The target is the OmpA-like domain-containing protein from Sphingomonas, and the binder is a 71-residue minibinder.

Target sequence: MPGEIAANPGATLSTIGFPQGGAGLSDEAKAALDRVAADPAVKSGRLVLRGHSDSEGDDAANRIMSRKRAEAVRDYLARKGLERSRMSVIALGETRPIAPNAKPDGSDDSAGRARNRRVEIELDRAP
Starting binder sequence: QSLAKKALKALIKVLRDPSDKKNKKILEKYAELVKKSKDPEAQKIYKFIKRNRHVPGPKPDIEKMKKFMQQ

Folding the sequences together gives this model.
């Protein structure tokens, strides 16, 4: 296949992981965000930043943390030159896991919880 | 029956039929009740509910979940 398939609207450009209890951006996260900011498709589109948490802790606190994570991503991208008016934040808390928070017997699945602590960056090219 | 047992039954109903909005509302009600309870068994059930009520992967094993909660 020649190159990547460019710019499918609604496509996830990157997924940024986070440690439990934090919204700080690691060096790996910043490197991934630098690549997002440099992507020509991003210059002409709008971004949707979806924040997520794992299941541990209070529901309201988890929604707040998911917002803080998405805002940390938005703020970093803004410092790299992206317009804030082209970025929207959606805080989903623990409601949309991508991996199970529990094993089949209902006990804790820490690896799954780690995968859920994330921000998904979606490119939306529609005006 | 105890609040903790009622809450566990509500979770199991949601897990058996995730599309049923009535069951989800009932579970939310019991989740709030066990969240506020000072009973250690209710707090254990609350954490269990949070861990299990959004399931993107393999189907839960109801009998193993019941056994886990009896420990």
């Amino acid at each position: 296949m020649p190159g990547e398939i460019a710019a499918n609207p609604g496509a996830t450009l990157s997924t940024i992981g986070f440690p439990q209890g934090g919204a700080g951006l690691s060096d790996e996260a910043k490197a991934a965000l630098d690549r997002v900011a440099a992507d020509p498709a991003v210059k002409s589109g709008r971004l949707v930043l979806r924040g997520h948490s794992d299941s541990e802790g209070d529901d309201a606190a988890n929604r707040i943390m998911s917002r803080k994570r998405a805002e940390a991503v938005r703020d970093y991208l803004a410092r790299k030159g992206l317009e804030r008016s082209r970025m929207s934040v959606i805080a989903l808390g623990e409601t949309r896991p991508i991996a199970p928070n529990a094993k089949p017997d209902g006990s804790d699945d820490s690896a799954g919880r780690a995968r859920n602590r994330r921000v998904e960056i979606e490119l939306d090219r529609a005006p | 029956q105890s609040l903790a047992k009622k809450a566990l039954k509500a979770l199991i109903k949601v897990l058996r039929d995730p599309s049923d909005k009535k069951n989800k509302k009932i579970l939310e009600k019991y989740a709030e009740l066990v969240k506020k309870s000072k009973d250690p068994e209710a707090q254990k059930i609350y954490k269990f509910i949070k861990r299990n009520r959004h399931v993107p992967g393999p189907k839960p094993d109801i009998e193993k979940m019941k056994k886990f909660m009896q420990q």

Every structure and every outcome described here is computed rather than measured, so whether any of these designs binds in reality remains unknown.

The first variant carries the mutation F68D, in helix 4 of the binder. Its predicted affinity decreases relative to the starting design, which remains the best design so far. In that design, F68 rests its aromatic ring against the target's S107. With D68, the model no longer settles on a dependable placement against the target. A likely reason is charge: the mutation replaces a nonpolar ring with an acidic group, and the target's neighboring D105 and D108 are acidic too.

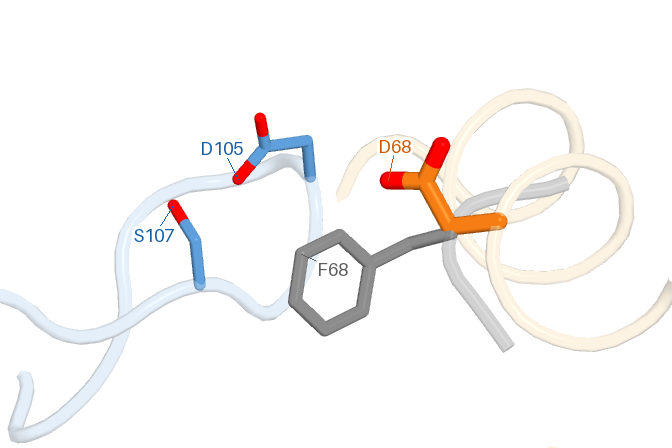
Close-up of F68D, with the old side chain in gray, the new one in orange and the target's D105 and S107 in blue. The close-ups each come from a single predicted structure, whose polar contacts are dashed; a bond that most other predictions lack is treated as absent in the text.

The next variant combines F48H, in helix 3, with D61N, in the loop before helix 4. It scores below the best design so far, which is kept. Before the change, F48 lies against the target's G106, while D61 touches the target's P104 and shares a hydrogen bond with it, backbone to backbone. Neither H48 nor N61 has a reliably predicted contact. The histidine is more polar than phenylalanine, which may suit the contact with G106 less well, but the two mutations arrive together and the loss cannot be assigned to either one.

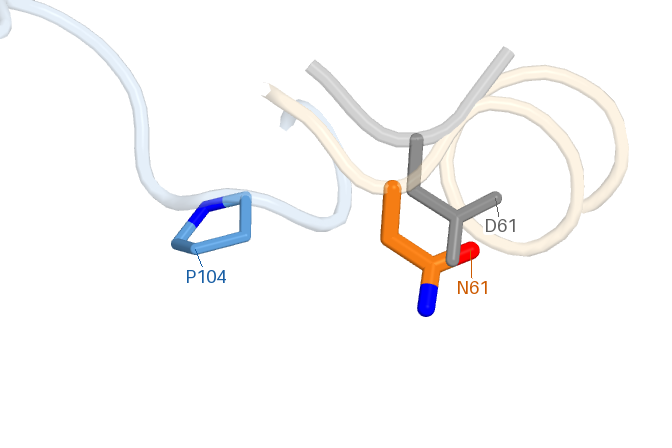
Close-up of D61N, with the target's P104 drawn.

F48L changes the same helix 3 position on its own. Predicted affinity decreases again, and the starting design stays in place. The phenylalanine's contact with the target's G106 is replaced by a leucine whose position at the interface is not confidently modelled. Leucine is nonpolar like phenylalanine but lacks the aromatic ring, so the loss of that flat surface may contribute. The contacts alone do not settle the matter, since they show only that a defined arrangement has gone.

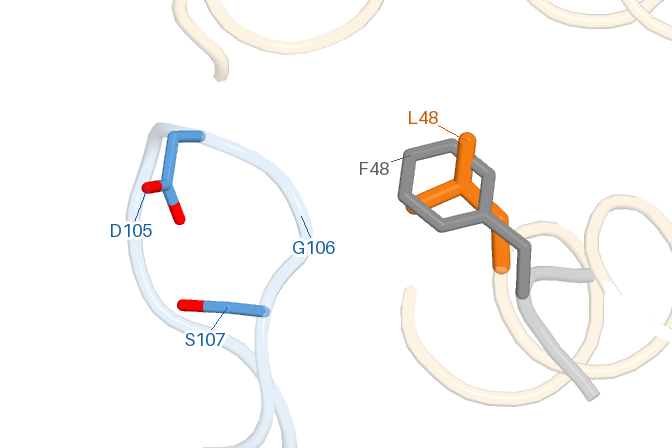
Close-up of F48L, with the target's D105, G106 and S107 drawn.

Another double variant pairs R53K, in helix 3, with D61N, in the loop before helix 4. It scores below the best design so far and is not carried forward. In the parent, R53 forms salt bridges with the target's D59 and E94, and D61 makes its backbone hydrogen bond and side contact with P104. None of these is confidently retained in the prediction. Lysine keeps the positive charge of arginine, so charge alone does not explain the decrease. Because D61N is present here as well, the share owed to R53K remains open.

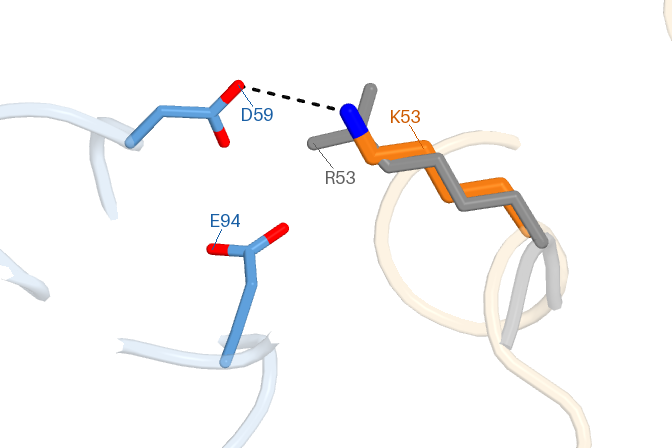
Close-up of R53K, with the target's D59 and E94 drawn.

H54M alters the loop that follows helix 3. The predicted affinity of this variant decreases, and the best design so far is unchanged. H54 sits against three consecutive stretches of target surface: the acidic E94, then T95 and P97. M54 has no trustworthy placement there. Methionine is flexible and nonpolar, whereas histidine offers a polar ring that can carry a positive charge, so the exchange probably gives up a better match to the mixed surface around E94.

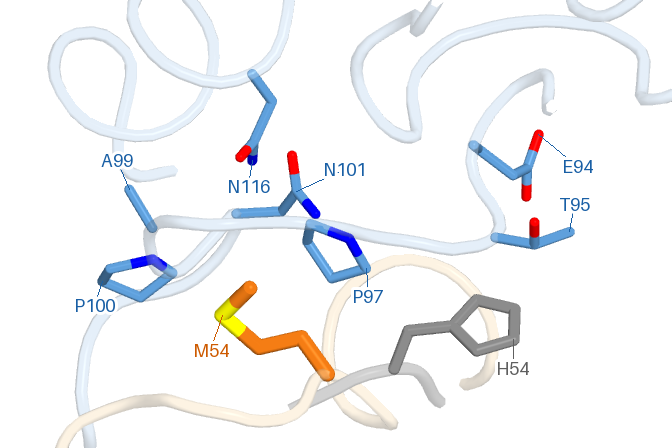
Close-up of H54M, with the target's E94, T95, P97, A99, P100, N101 and N116 drawn.

N52Q lengthens a polar side chain in helix 3. The variant scores below the best design so far, so N52 is retained. The asparagine side chain makes a hydrogen bond to the backbone of the target's G106. Glutamine carries the same amide group, yet the model does not place Q52 against the target with confidence. Since the chemistry of the group is unchanged, the extra length is the likeliest cause of the lost interaction.

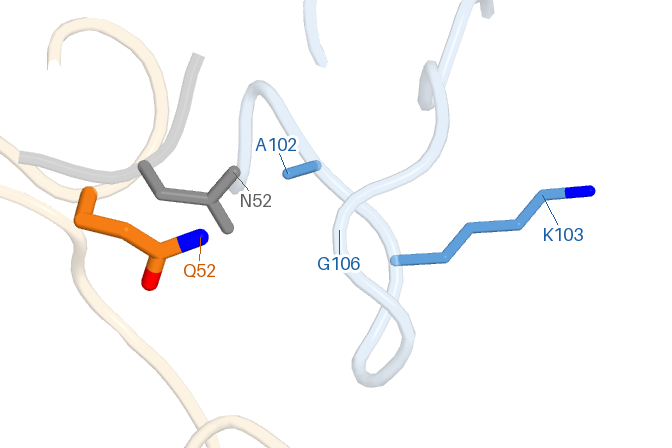
Close-up of N52Q, with the target's A102, K103 and G106 drawn.

P56A trims a residue in the loop between helices 3 and 4. Here predicted affinity increases, and the variant becomes the best design so far. P56 originally touches a run of four target residues, P97, I98, A99 and P100. A56 keeps its contacts with the first three and gives up only the one with P100. The smaller side chain may sit more easily against this part of the target, even though it covers slightly less of it. All later variants start from a design with A56 until another replaces it.

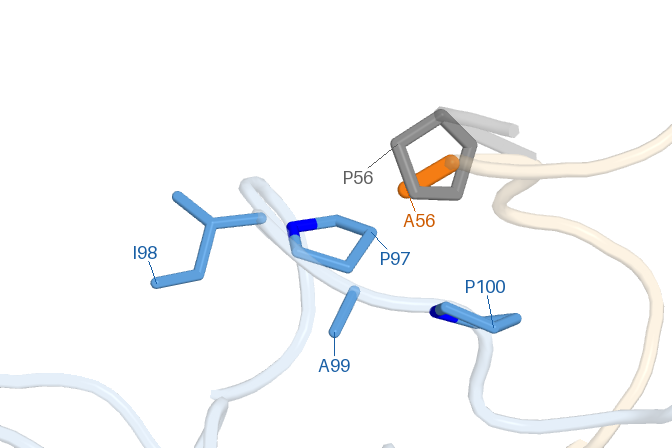
Close-up of P56A, with the target's P97, I98, A99 and P100 drawn.

R53E returns to the helix 3 arginine, this time as a single mutation. Predicted affinity decreases by a large margin, and R53 is kept. The arginine's positive charge pairs with two acidic target residues, D59 and E94. Glutamate brings a negative charge to the same place, and no dependable interface is predicted for it. Repulsion between like charges is the natural inference: the mutation not only removes two salt bridges but also sets an acid against two acids.

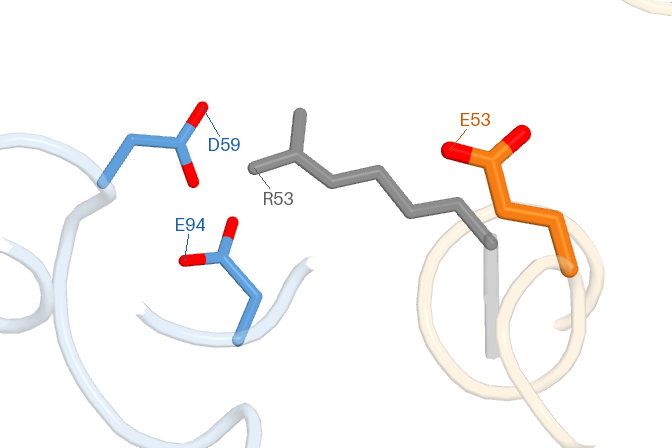
Close-up of R53E, with the target's D59 and E94 drawn.

F48V puts a small, branched, nonpolar side chain at the helix 3 position facing G106. The variant scores above the best design so far and replaces it. V48 keeps the contact with the target's G106, while the surroundings shift. The binder's R51 gains a salt bridge with the target's E56 and a contact with N101, and F68 gains one with D105. In exchange, N52 loses its hydrogen bond and its contact with G106, and R53 loses its salt bridge with E94. The new contacts made by R51 may outweigh those losses. Why valine fares better than leucine is not clear from the contacts, and leucine was tested while P56 was still present.

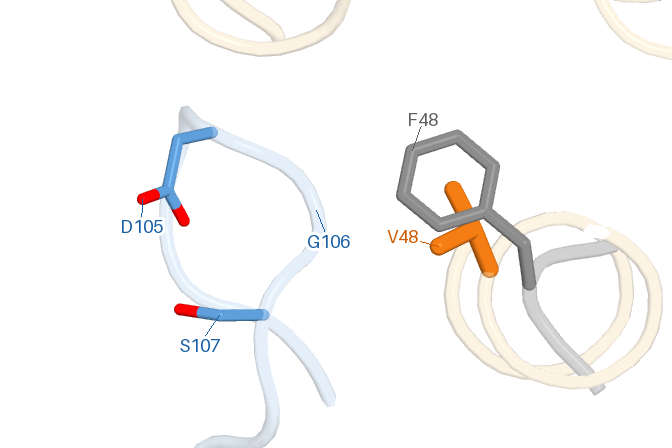
Close-up of F48V, with the target's D105, G106 and S107 drawn.

The next variant joins K64I and F68Y, both in helix 4. Its predicted affinity falls far below that of the best design so far, which still carries K64 and F68. I64 continues to touch the target's D105, as K64 does, but Y68 keeps only S107 where F68 also reaches D105 and G106. Elsewhere the binder's V48 loses G106, P58 loses P100 and D61 loses P104, while R53 regains its salt bridge with E94. Replacing a positive lysine beside an acidic aspartate with a nonpolar residue is a plausible source of the damage, though this variant alone cannot separate the two mutations.

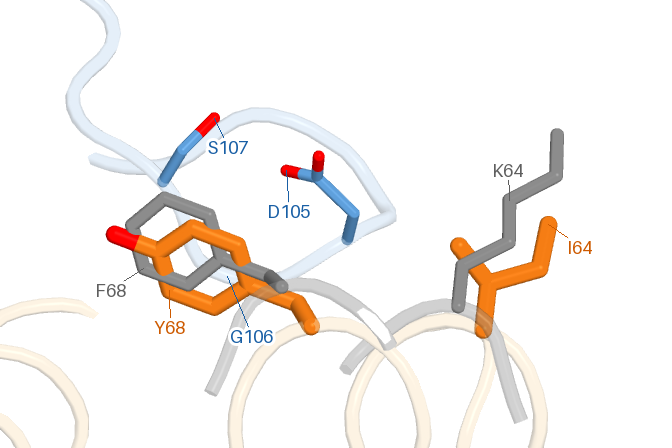
Close-up of F68Y and K64I, with the target's D105, G106 and S107 drawn.

K64L and F68P change the same two helix 4 positions together. This variant also scores far below the best design so far and is set aside. The parent has K64 against the target's D105, and F68 against D105, G106 and S107. Neither L64 nor P68 is confidently placed at the interface. Two chemical concerns overlap: leucine lacks lysine's positive charge, and proline fits poorly within a helix. The prediction does not show how much each contributes.

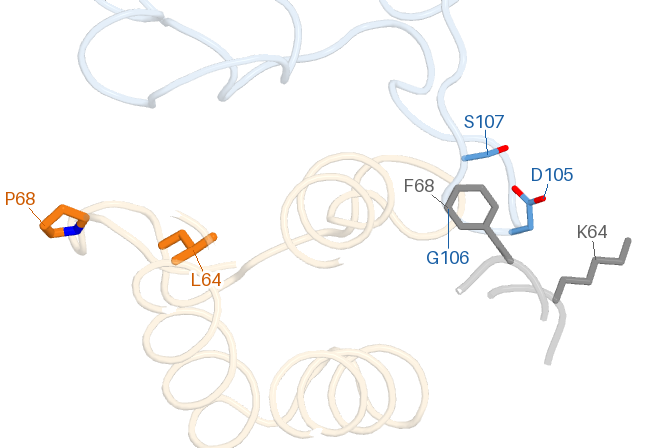
Close-up of F68P and K64L, with the variant laid onto the earlier design's predicted position and the target's D105, G106 and S107 drawn.

F68Y is now tested alone, with K64 left intact. Predicted affinity increases, and this variant becomes the best design so far. Y68 touches the same three target residues as F68 did: D105, G106 and S107. The contact list therefore does not reveal what improves. Tyrosine keeps the aromatic ring and adds a polar hydroxyl, which may be welcome near the polar D105 and S107. The result also points to K64I as the harmful partner in the earlier pairing of K64I with F68Y, since tyrosine by itself does no harm in the same parent.

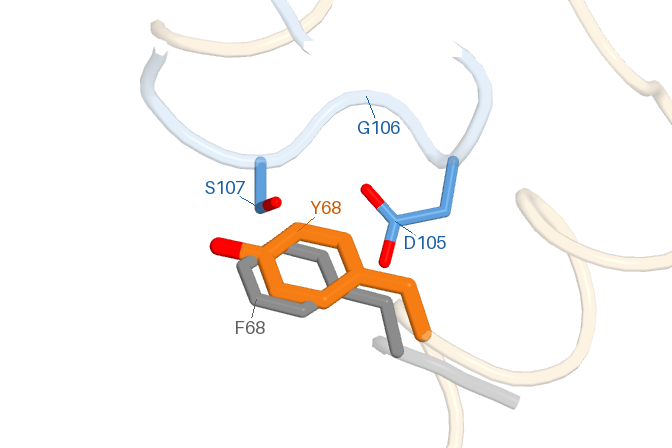
Close-up of F68Y, with the target's D105, G106 and S107 drawn.

K22E reverses a charge in helix 2 of the binder. The variant scores about level with the best design so far, which is left as it is. Neither K22 nor E22 makes a lasting contact with the target in the models. A position this detached from the interface would be expected to have little direct influence, even when its charge is inverted.

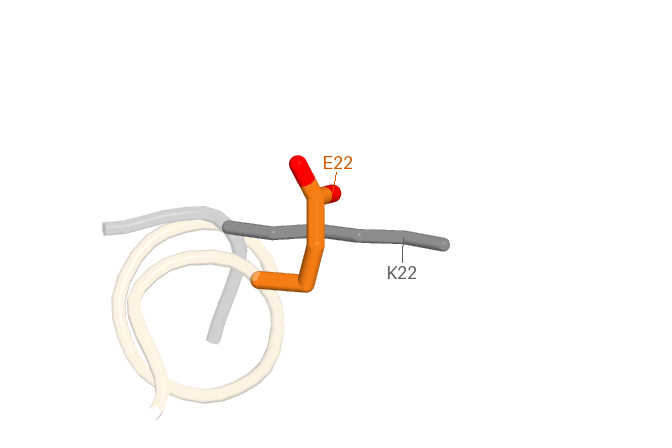
Close-up of K22E, where no target residue is close enough to be drawn.

The following variant brings together N52L, in helix 3, and V55P, in the loop after it. It scores above the best design so far and takes its place. Since the change to V48, N52 has made only marginal contact with the target's A102 and G106; L52 now rests firmly against A102. Residue 55 is at the edge of the target's P97 both before and after the mutation. R53 recovers its salt bridge with E94, while A56 loses its contact with I98. A nonpolar leucine beside the nonpolar A102 is a reasonable explanation, but V55P may contribute too, and the pair is not tested separately.

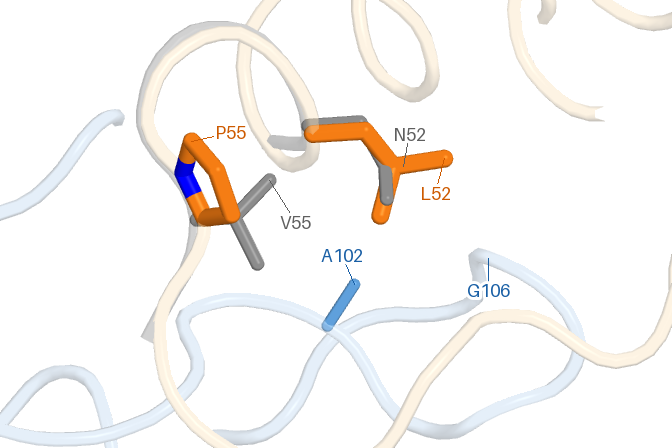
Close-up of N52L and V55P, with the target's A102 and G106 drawn.

K50R and R51E alter two neighboring residues in helix 3. Predicted affinity drops far below that of the best design so far, and both original residues are kept. K50 forms salt bridges with the target's D59 and E94 and a hydrogen bond to the backbone of G57. R51 forms a salt bridge with E56, hydrogen-bonds to the backbone of G106, and touches N101, A102, S107 and D108. No confident replacement for this network is predicted. K50R preserves positive charge, whereas R51E places a negative charge near E56 and D108, so repulsion there is a likely factor; the separate effects remain untested.

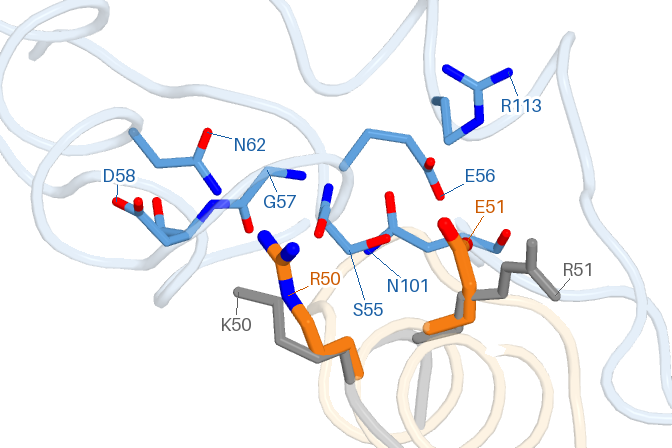
Close-up of R51E and K50R, with the variant laid onto the earlier design's predicted position and the target's S55, E56, G57, D58, N62, N101 and R113 drawn.

V48Q exchanges the helix 3 valine for a longer, polar residue. The variant scores far below the best design so far, so V48 stays. Q48 does gain something specific, a hydrogen bond to the backbone of the target's G106, in place of the nonpolar contact made by valine. Around it, however, R51 loses its contacts with N101 and S107, and M65 loses D105. The added length and polarity probably disturb neighbors that matter more than the single hydrogen bond gained.

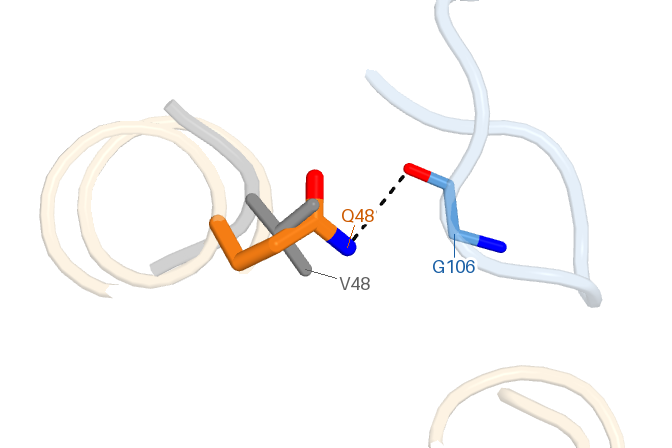
Close-up of V48Q, with the target's G106 drawn.

A56L enlarges the side chain in the loop between helices 3 and 4. Its predicted affinity decreases sharply, and A56 is retained. The alanine touches the target's P97 and A99; the leucine touches both of these and I98 as well. The contact list therefore grows while the prediction worsens, and the contacts do not explain the result. An inference from size is that leucine is too bulky for this site.

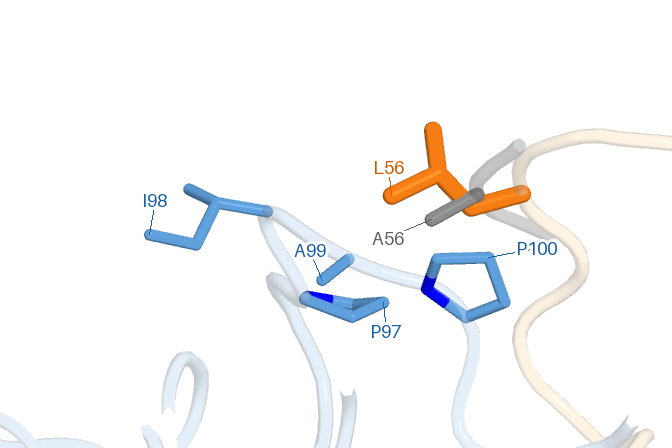
Close-up of A56L, with the target's P97, I98, A99 and P100 drawn.

The overall best design is the variant that introduced N52L and V55P. It differs from the starting design by F48V, N52L, V55P, P56A and F68Y, and its predicted affinity is far higher than that of the starting design.

Final binder sequence: QSLAKKALKALIKVLRDPSDKKNKKILEKYAELVKKSKDPEAQKIYKVIKRLRHPAGPKPDIEKMKKYMQQ

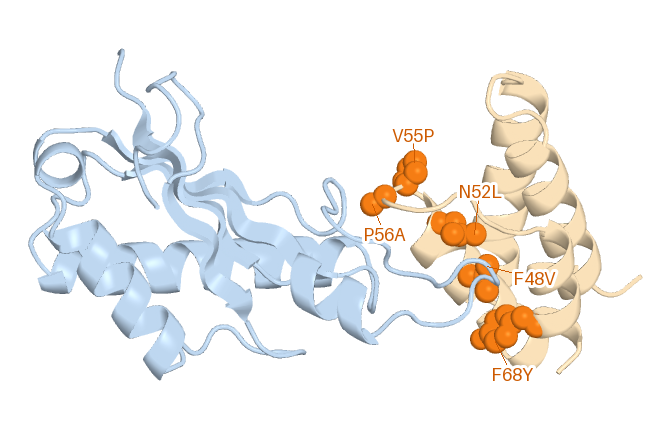
The whole final complex, with the target in pale blue, the binder in pale orange and the side chains that differ from the start shown as orange spheres.

The predictions favor a binder that meets this target's acidic patch with positive charge. In the final model, K50 and R53 both form salt bridges with the target's D59 and E94, and R51 forms one with E56 while also hydrogen-bonding to the backbone of G106. Acidic residues are best avoided here: R53E alone is strongly unfavorable, and R51E is part of a strongly unfavorable pair. Whether lysine can stand in for R53, or arginine for K50, is unresolved, because each was tried only alongside another mutation.

Next to this charged group, the target's G106 and A102 favor compact or nonpolar side chains. At position 48, valine is preferred, and glutamine is strongly disfavored despite its hydrogen bond. Leucine and histidine also fared poorly there, though in an earlier design and, for histidine, beside a second mutation. At position 52, glutamine is unfavorable and leucine appears favorable, with the caution that leucine came with V55P.

The loop facing P97 to A99 calls for a small residue at position 56, where alanine outperforms both proline and leucine. H54, against E94, T95 and P97, is better left as histidine than changed to methionine. D61 touches P104, but its importance is uncertain, since D61N was never tested alone.

In helix 4, position 68 wants an aromatic side chain against D105, G106 and S107, with tyrosine predicted to be better than phenylalanine and aspartate unfavorable. K64 is best kept as a positive residue beside D105: both variants that made it nonpolar scored far lower, and comparison with F68Y alone implicates K64I in one of them. Position 22, away from the interface, offers little to gain. More contacts do not guarantee a better prediction, as A56L shows; matching charge, size and polarity to each part of the surface is the more useful guide.